# Side-chain replacements in an antibody Fv against a DUF2325 domain

The surface covered by the antibody consists of one face of a helix, where nonpolar side chains alternate with long charged ones, together with a neighbouring strand and the target's C-terminal tail. The target is a DUF2325 domain-containing protein from Bacillota, possibly one domain of a longer chain.

Target sequence: MKQAIIYARGRKRGRLQEQIAICKLFAKCNGYRAVRVVCQTGSFPAIRKLACHSAENIIVASPSVLGSPAHFLARRTKFNLMGKRVLIATKEEVR

Starting Fv: VH: QVQLKQSGAELMKPGASVKISCKATGYTFTKYWMEWVKQRPGHGLEWIGEINPKNGDTNYNEKFKGKATLTADTSSNTAYMQLSSLTSEDSAVYYCARENYVYKRGRYHFLMDFWGQGTSVTVSS VL: DIQLTQSPASLSASVGETVTITCRASGNIEGHLAWYQQKQGKSPQLLVYNANYLADGVPSRFSGSGSGTQYSLKINSLQPEDFGNYYCQHDLESPYTFGGGTKLELK

The predicted pose of the binder on its target:
């Protein structure tokens, strides 16, 4: 089973919990093992922390977690060069 | 009525292997992950790992990799755990439990809502 | 791995008392904590999930609270059937570790 980090970022703790839950459901439905959850409030960077982890997959609830559209593309490209895949959690089946 | 019925107690010799079963009834077996938990007196509860019966995906606690092997048989709605190279440290009660998820108050929640009755494994010294 | 420390390890109380059991996590678990009751010779039973959601069929005298690294289970007006062992477990990230347990005994 592929290993993943869940990354959640926002200004409020309630939004972090929602992001974590969506990413965990995505991981369970798509064959990823969530081995680390990294949360931040306010501005970051946590890019070094994500890059240094051995897991090859980074799951975020939306592109905006990694910043503006331009920042998202740049950061995804940088992760890809490091052999890491950025995954956007889509809504999964809710029973 | 959701029910998880586990196989009976096992008395085993060191070095042997044992396979514990967990038969699910009262729900759609393939829609829920199955969790496995170890309980030794004096050591509390330990999470062993989980399996998705739909596709066989597994997620192990690193401590139990190489010790425990999780499988599922969708034709019999039964999950299995095999313990290999048994030692006295493997003497414990082992539980299966269903993991559910629900949507409440605007978010998803994960919960282990139904547990099997437990299977006692005793490894003779 | 995230470790959970329960306190107290044991607790004596009388029927009708209110008790609180605590669970401290070694890292922020963002409310991803469950509470279980285990009576002698029985399997664990879910009481609370996601810190403060009561499982179906659990009496309202049970309640969970907490955030970050500190969590509590409160039992109002203890009943004879409430004596037994209580465990917390987190499910933030793998592995999903348990606390060491709290034994609740009749005084």
């Amino acid at each position: 089973m592929k290993q993943a980090i869940i990354y959640a970022r926002g200004r409020k703790r309630g939004r972090l919990q929602e992001q974590i839950a969506i990413c965990k459901l995505f991981a369970k439905c798509n064959g990823y093992r969530a081995v680390r959850v990294v949360c931040q409030t306010g501005s970051f960077p946590a890019i070094r922390k994500l890059a240094c982890h051995s897991a090859e997959n980074i799951i975020v609830a939306s592109p905006s977690v990694l910043g503006s559209p331009a920042h998202f593309l740049a950061r995804r490209t940088k992760f890809n060069l490091m052999g890491k895949r950025v995954l956007i959690a889509t809504k999964e089946e809710v029973r | 009525q959701v029910q998880l019925k586990q196989s009976g107690a096992e008395l085993m010799k060191p070095g042997a292997s044992v396979k514990i079963s967990c038969k699910a009834t009262g729900y759609t077996f393939t829609k829920y992950w199955m969790e496995w938990v170890k309980q030794r007196p004096g050591h509390g509860l330990e999470w062993i790992g989980e399996i998705n019966p739909k596709n066989g995906d597994t997620n192990y606690n690193e401590k139990f990799k190489g010790k425990a092997t999780l499988t599922a048989d969708t034709s019999s709605n039964t999950a299995y755990m095999q313990l290999s190279s048994l030692t006295s440290e493997d003497s414990a009660v082992y539980y299966c439990a269903r993991e559910n998820y629900v949507y409440k108050r605007g978010r998803y929640h994960f919960l282990m809502d139904f547990w099997g009755q437990g299977t006692s494994v005793t490894v003779s010294s | 791995d995230i470790q959970l420390t329960q306190s107290p390890a044991s607790l004596s109380a009388s029927v009708g008392e209110t008790v609180t059991i605590t669970c401290r996590a070694s890292g922020n678990i963002e409310g991803h904590l469950a509470w279980y009751q285990q009576k002698q010779g029985k399997s664990p039973q879910l009481l609370v999930y996601n810190a403060n959601y009561l499982a179906d069929g659990v009496p309202s005298r049970f309640s969970g609270s907490g955030s970050g690294t500190q969590y509590s289970l409160k039992i109002n007006s203890l009943q004879p059937e409430d004596f037994g062992n209580y465990y917390c477990q987190h499910d933030l990230e793998s592995p999903y570790t348990f606390g060491g347990g709290t034994k609740l005994e009749l005084k």

Residues are numbered sequentially along each chain, not by an antibody convention. All structures and outcomes are computed rather than measured, each effect coming from a comparison of predicted interfaces. The baseline is the best design so far, initially the starting Fv.

## Heavy N52Y

Heavy N52, in CDR-H2, only grazes target K28. With N52Y, the binder is expected to bind far less tightly. No reliable pose emerges, so the cause is uncertain, but the ring may be too bulky here.

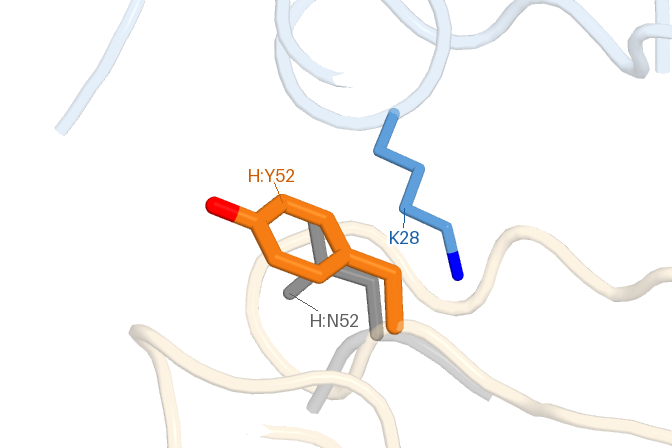
Heavy N52Y beside target K28, with the old side chain gray, the new one orange and the target blue. Only one of the repeated predictions is pictured each time, with dashes for its possible hydrogen bonds; the description keeps to bonds found in a majority of the models.

## Heavy Y101T

Heavy Y101, in CDR-H3, lies against target L25, V94 and R95 and hydrogen-bonds to the E93 backbone. When Y101T is introduced, predicted binding declines steeply. The complex cannot be modelled with confidence; in this setting, the ring may be needed to hold the target's tail.

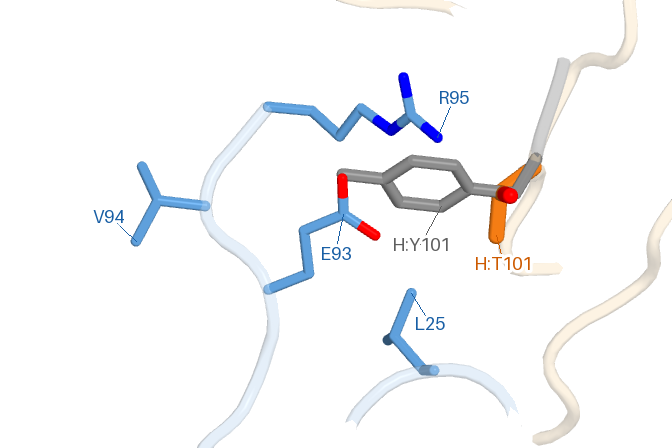
Heavy Y101T with target L25, E93, V94 and R95.

## Heavy Y32H/D57S and light L92S

Heavy Y32 rests on target R95, heavy D57 brushes target M1 and G31, and light L92 meets target I20 and V37. Benchmarked against the baseline, the variant ranks far lower for predicted binding and has no dependable pose. Losing leucine's nonpolar contact is a plausible cause, though the replacements are not separated.

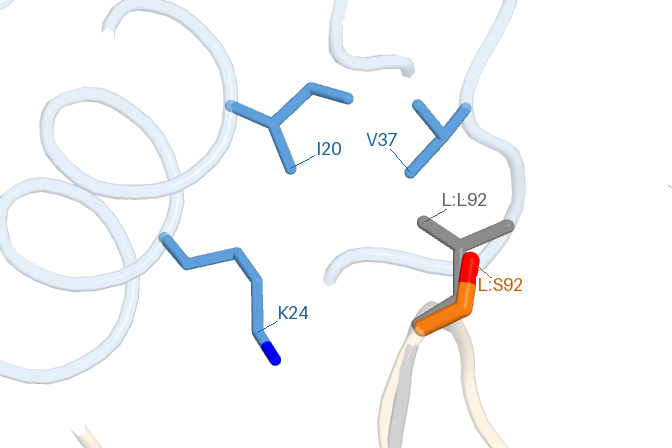
Light L92S, laid onto the earlier pose, with target I20, K24 and V37.

## Heavy T58L and light E93Q

Heavy T58 scarcely reaches target M1. Light E93 lies along target V35 and R36 and hydrogen-bonds to the V37 backbone. The predicted outcome is about even, and the baseline stands. Leucine remains peripheral, while glutamine keeps the R36 contact and the hydrogen bond, suggesting that this bond needs no negative charge.

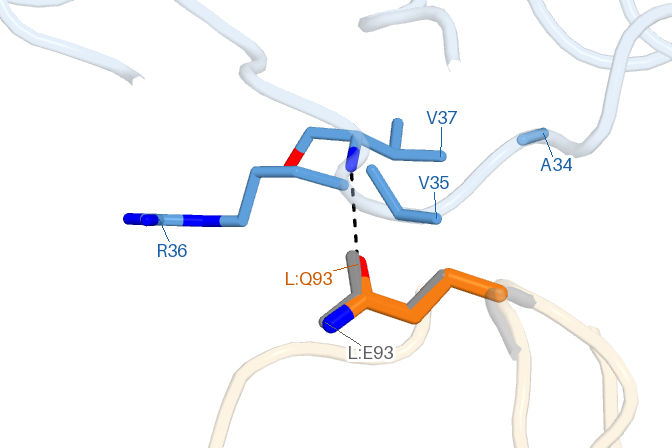
Light E93Q with target A34, V35, R36 and V37.

## Heavy F110G

Heavy F110, in CDR-H3, presses against K24, L25 and K28 of the target helix. It would seem that F110G leaves predicted affinity much lower. No trustworthy pose is found. Glycine probably empties a central packing site and may also make the loop more flexible.

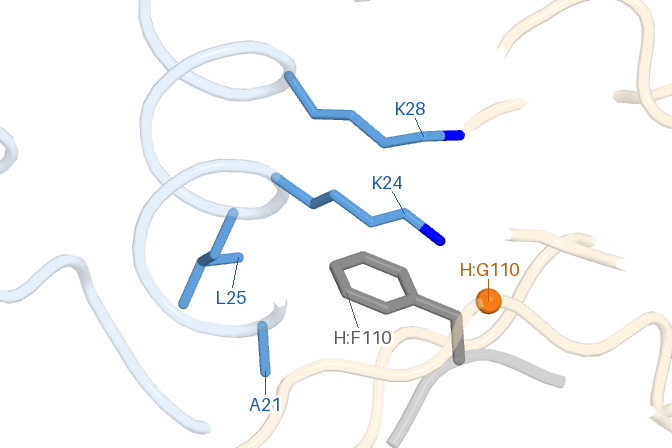
Heavy F110G, laid onto the earlier pose, with target A21, K24, L25 and K28.

## Heavy Y103I

Heavy Y103 leans on V94 in the target's tail. With Y103I present, the binder's modelled hold loosens greatly, and its placement becomes uncertain. So modest a contact hardly explains the loss; a β-branched residue may disturb the shape of CDR-H3.

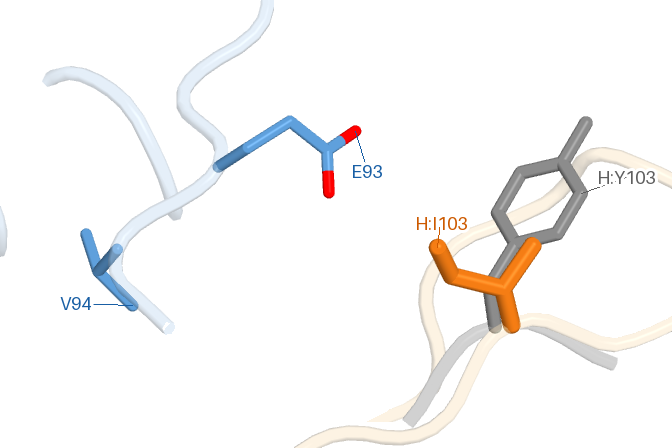
Heavy Y103I with target E93 and V94.

## Heavy D57S and light E30W

Heavy D57 is marginal to the interface. Light E30, in CDR-L1, forms a salt bridge with target R13, contacts I20 and C39, and hydrogen-bonds through its backbone to Q17. With both replacements, the binder is expected to bind more tightly, and the variant becomes the baseline.

Light W30 gives up the salt bridge but keeps the backbone bond and spreads over target R13, L16, I20 and C39. Heavy S57 barely reaches the target. Burial of this largely nonpolar patch is the likelier explanation, although neither replacement is tested alone.

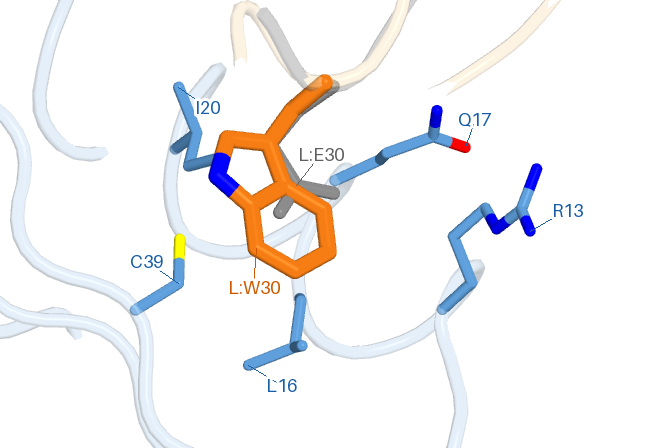
Light E30W with target R13, L16, Q17, I20 and C39.

## Heavy T58K

Heavy T58 still makes only glancing contact with target M1. When T58K is introduced, predicted binding holds roughly steady, and threonine stays. Lysine, like leucine before it, hardly engages the target, so this position probably contributes little.

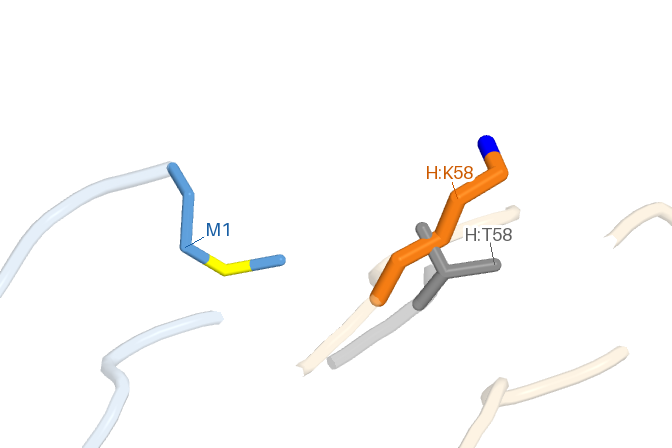
Heavy T58K beside target M1.

## Heavy R107Q/F110W

Heavy R107 hydrogen-bonds to target Q17 and lies against Q17 and E18, while heavy F110 covers target K24, L25 and K28. Against the baseline, the pair ranks lower for predicted binding. Tryptophan retains the helix contacts, but the shorter glutamine loses the hydrogen bond and only skims the surface. The loss may therefore come from glutamine, though a poorer tryptophan fit cannot be excluded.

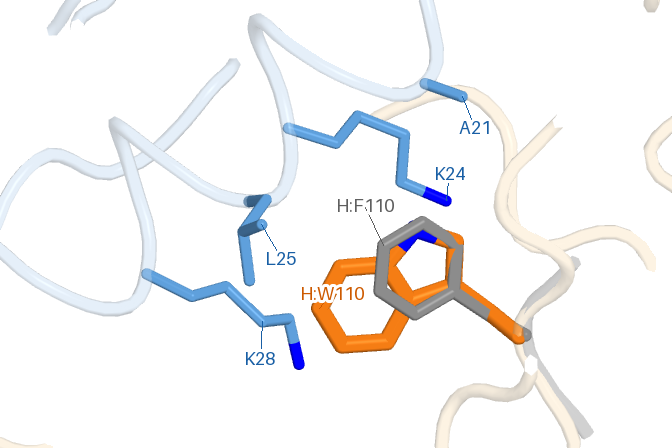
Heavy F110W with target A21, K24, L25 and K28.

## Heavy E50Y/Y101T/V102I

Heavy E50 forms a salt bridge with target K28, heavy Y101 spans target L25, V94 and R95, and heavy V102 has no stable contact. The predicted outcome is a gain, and all three replacements enter the baseline.

Heavy Y50 only brushes target K28 and Y32, heavy T101 keeps the V94 contact, and heavy I102 stays clear. Nearby, heavy W33 now reaches target C29. These contacts do not readily explain the gain. Since Y101T alone was strongly unfavorable in the starting Fv, its effect apparently depends on the surrounding sequence.

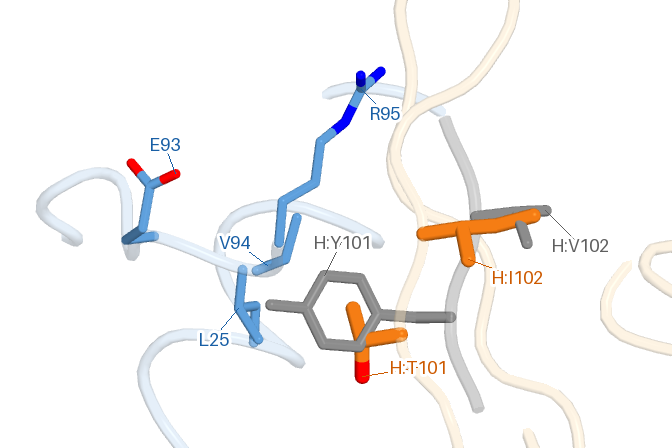
Heavy Y101T/V102I with target L25, E93, V94 and R95.

## Heavy W33P/Y108L/F110V

Heavy W33 covers target K28 and C29, heavy Y108 meets target L25 and V94, and heavy F110 spans target A21, K24, L25 and K28. Together the replacements appear to leave predicted affinity far lower. Proline loses contact, leucine shifts to target E18 and I22, and valine retains only L25. Smaller side chains probably cannot cover the helix as the rings do, but their separate effects are unknown.

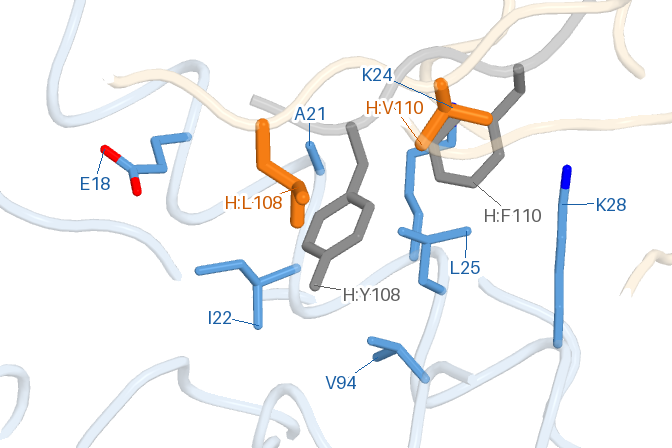
Heavy Y108L/F110V with target E18, A21, I22, K24, L25, K28 and V94.

## Heavy W33H/F110Y and light H32Q

Heavy W33 and F110 both flank target K28, and light H32, in CDR-L1, rests on target I20 and K24. With these replacements, the modelled hold loosens sharply. Heavy H33 loses target C29, and light Q32 trades its packing for a hydrogen bond to K24. Heavy Y110 adds hydrogen bonds to the backbone of target A21 and L25. Polar groups pay a price for shedding water, and these new bonds seemingly fail to offset the lost packing.

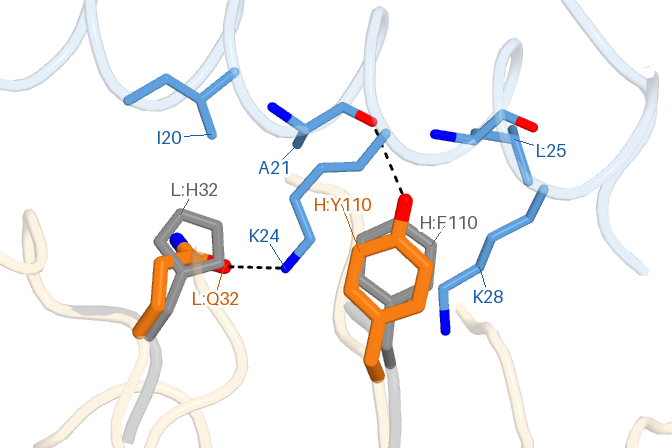
Heavy F110Y and light H32Q with target I20, A21, K24, L25 and K28.

## Light H32F

Light H32 lies against target I20 and K24. With H32F, the binder is expected to bind more tightly, and the replacement joins the baseline. Phenylalanine keeps those contacts and extends to target Q17 and A21. Its larger, nonpolar ring probably suits this helix face better than histidine or glutamine, and here the effect belongs to a single replacement.

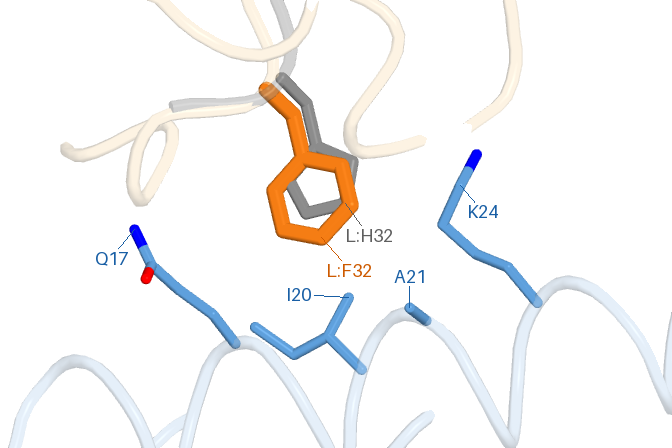
Light H32F with target Q17, I20, A21 and K24.

## Heavy N52W and light D91W/L92F

Heavy N52 grazes target K28. In CDR-L3, light D91 hydrogen-bonds through its backbone to target K24, and light L92 touches target I20 and V37. When the replacements are introduced, predicted binding declines severely. Heavy W52 barely meets target C29, light W91 keeps the backbone bond, and light F92 moves off I20 to lie on V37 and C39. Crowding is plausible, as with N52Y, but no single replacement can be blamed.

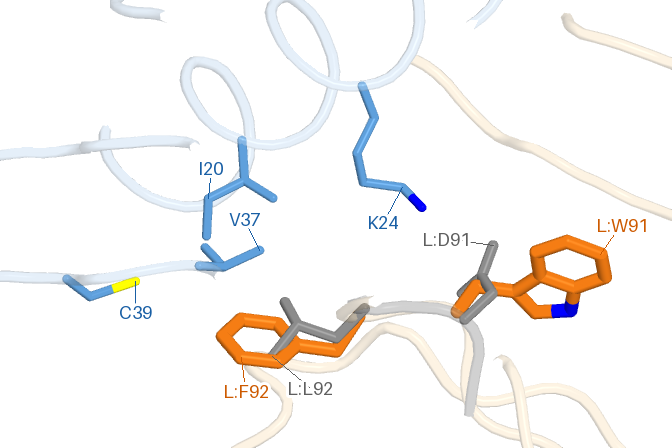
Light D91W/L92F with target I20, K24, V37 and C39.

## Light Y53F

Light Y53, in CDR-L2, makes no lasting contact with the target. The Y53F variant ranks about level with the baseline for predicted binding and is not kept. Phenylalanine also stays clear, so the hydroxyl presumably matters little.

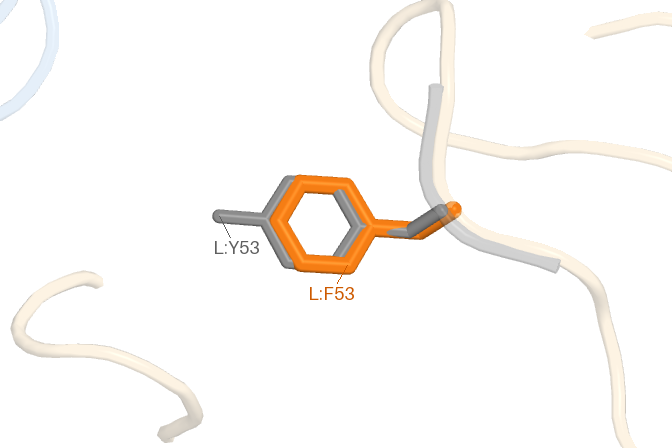
Light Y53F, with no target residue close enough to draw.

## Heavy I102V

Heavy I102 only just reaches target V94. The predicted outcome of restoring valine is essentially unchanged binding, and isoleucine stays. Valine makes no steady contact. This suggests that the earlier gain from E50Y/Y101T/V102I owes little to V102I.

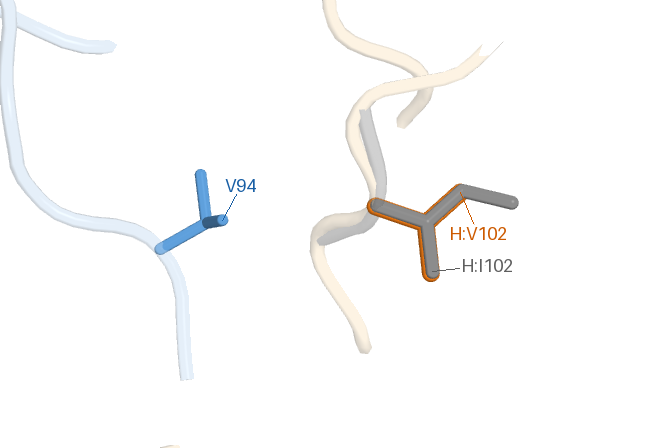
Heavy I102V beside target V94.

## The resulting design and what the target favors

The best design carries heavy E50Y/D57S/Y101T/V102I and light E30W/H32F. Its interface is modelled with confidence, and its predicted binding is far better than that of the starting Fv.

Final Fv: VH: QVQLKQSGAELMKPGASVKISCKATGYTFTKYWMEWVKQRPGHGLEWIGYINPKNGSTNYNEKFKGKATLTADTSSNTAYMQLSSLTSEDSAVYYCARENTIYKRGRYHFLMDFWGQGTSVTVSS VL: DIQLTQSPASLSASVGETVTITCRASGNIWGFLAWYQQKQGKSPQLLVYNANYLADGVPSRFSGSGSGTQYSLKINSLQPEDFGNYYCQHDLESPYTFGGGTKLELK

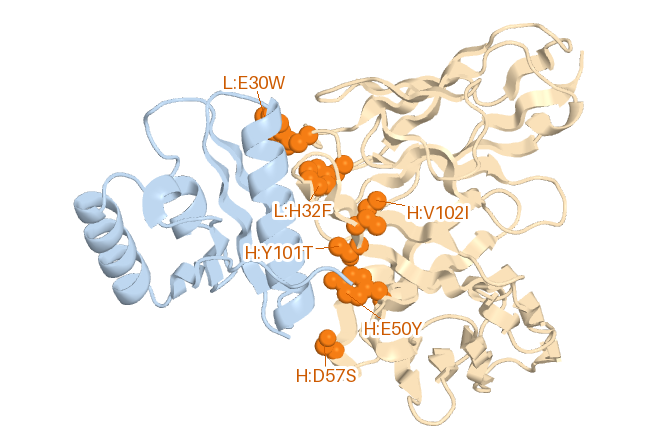
The final complex, with the target pale blue, the binder pale orange and side chains that differ from the start as orange spheres.

The predictions favor aromatic cover along the target helix: tryptophan at light 30 over R13, L16 and I20, phenylalanine at light 32 over I20 and A21, and phenylalanine at heavy 110 against K24, L25 and K28. They also favor retaining heavy W33, Y103 and Y108 and light L92, although of these only Y103 is tested alone.

Polar contacts complete the modelled interface. Heavy E99 and E62 form salt bridges with target K28 and R33, respectively, heavy R107 hydrogen-bonds to target Q17, and light E93 and S94 bond to the target backbone at V37 and A34. Heavy 58 and 102 and light 53 appear tolerant of the replacements tried.

The predictions disfavor large rings at heavy 52, smaller side chains in place of the helix-facing aromatics, and trading nonpolar packing for hydrogen bonds. Shortening heavy Y101 is favored only in company with other replacements.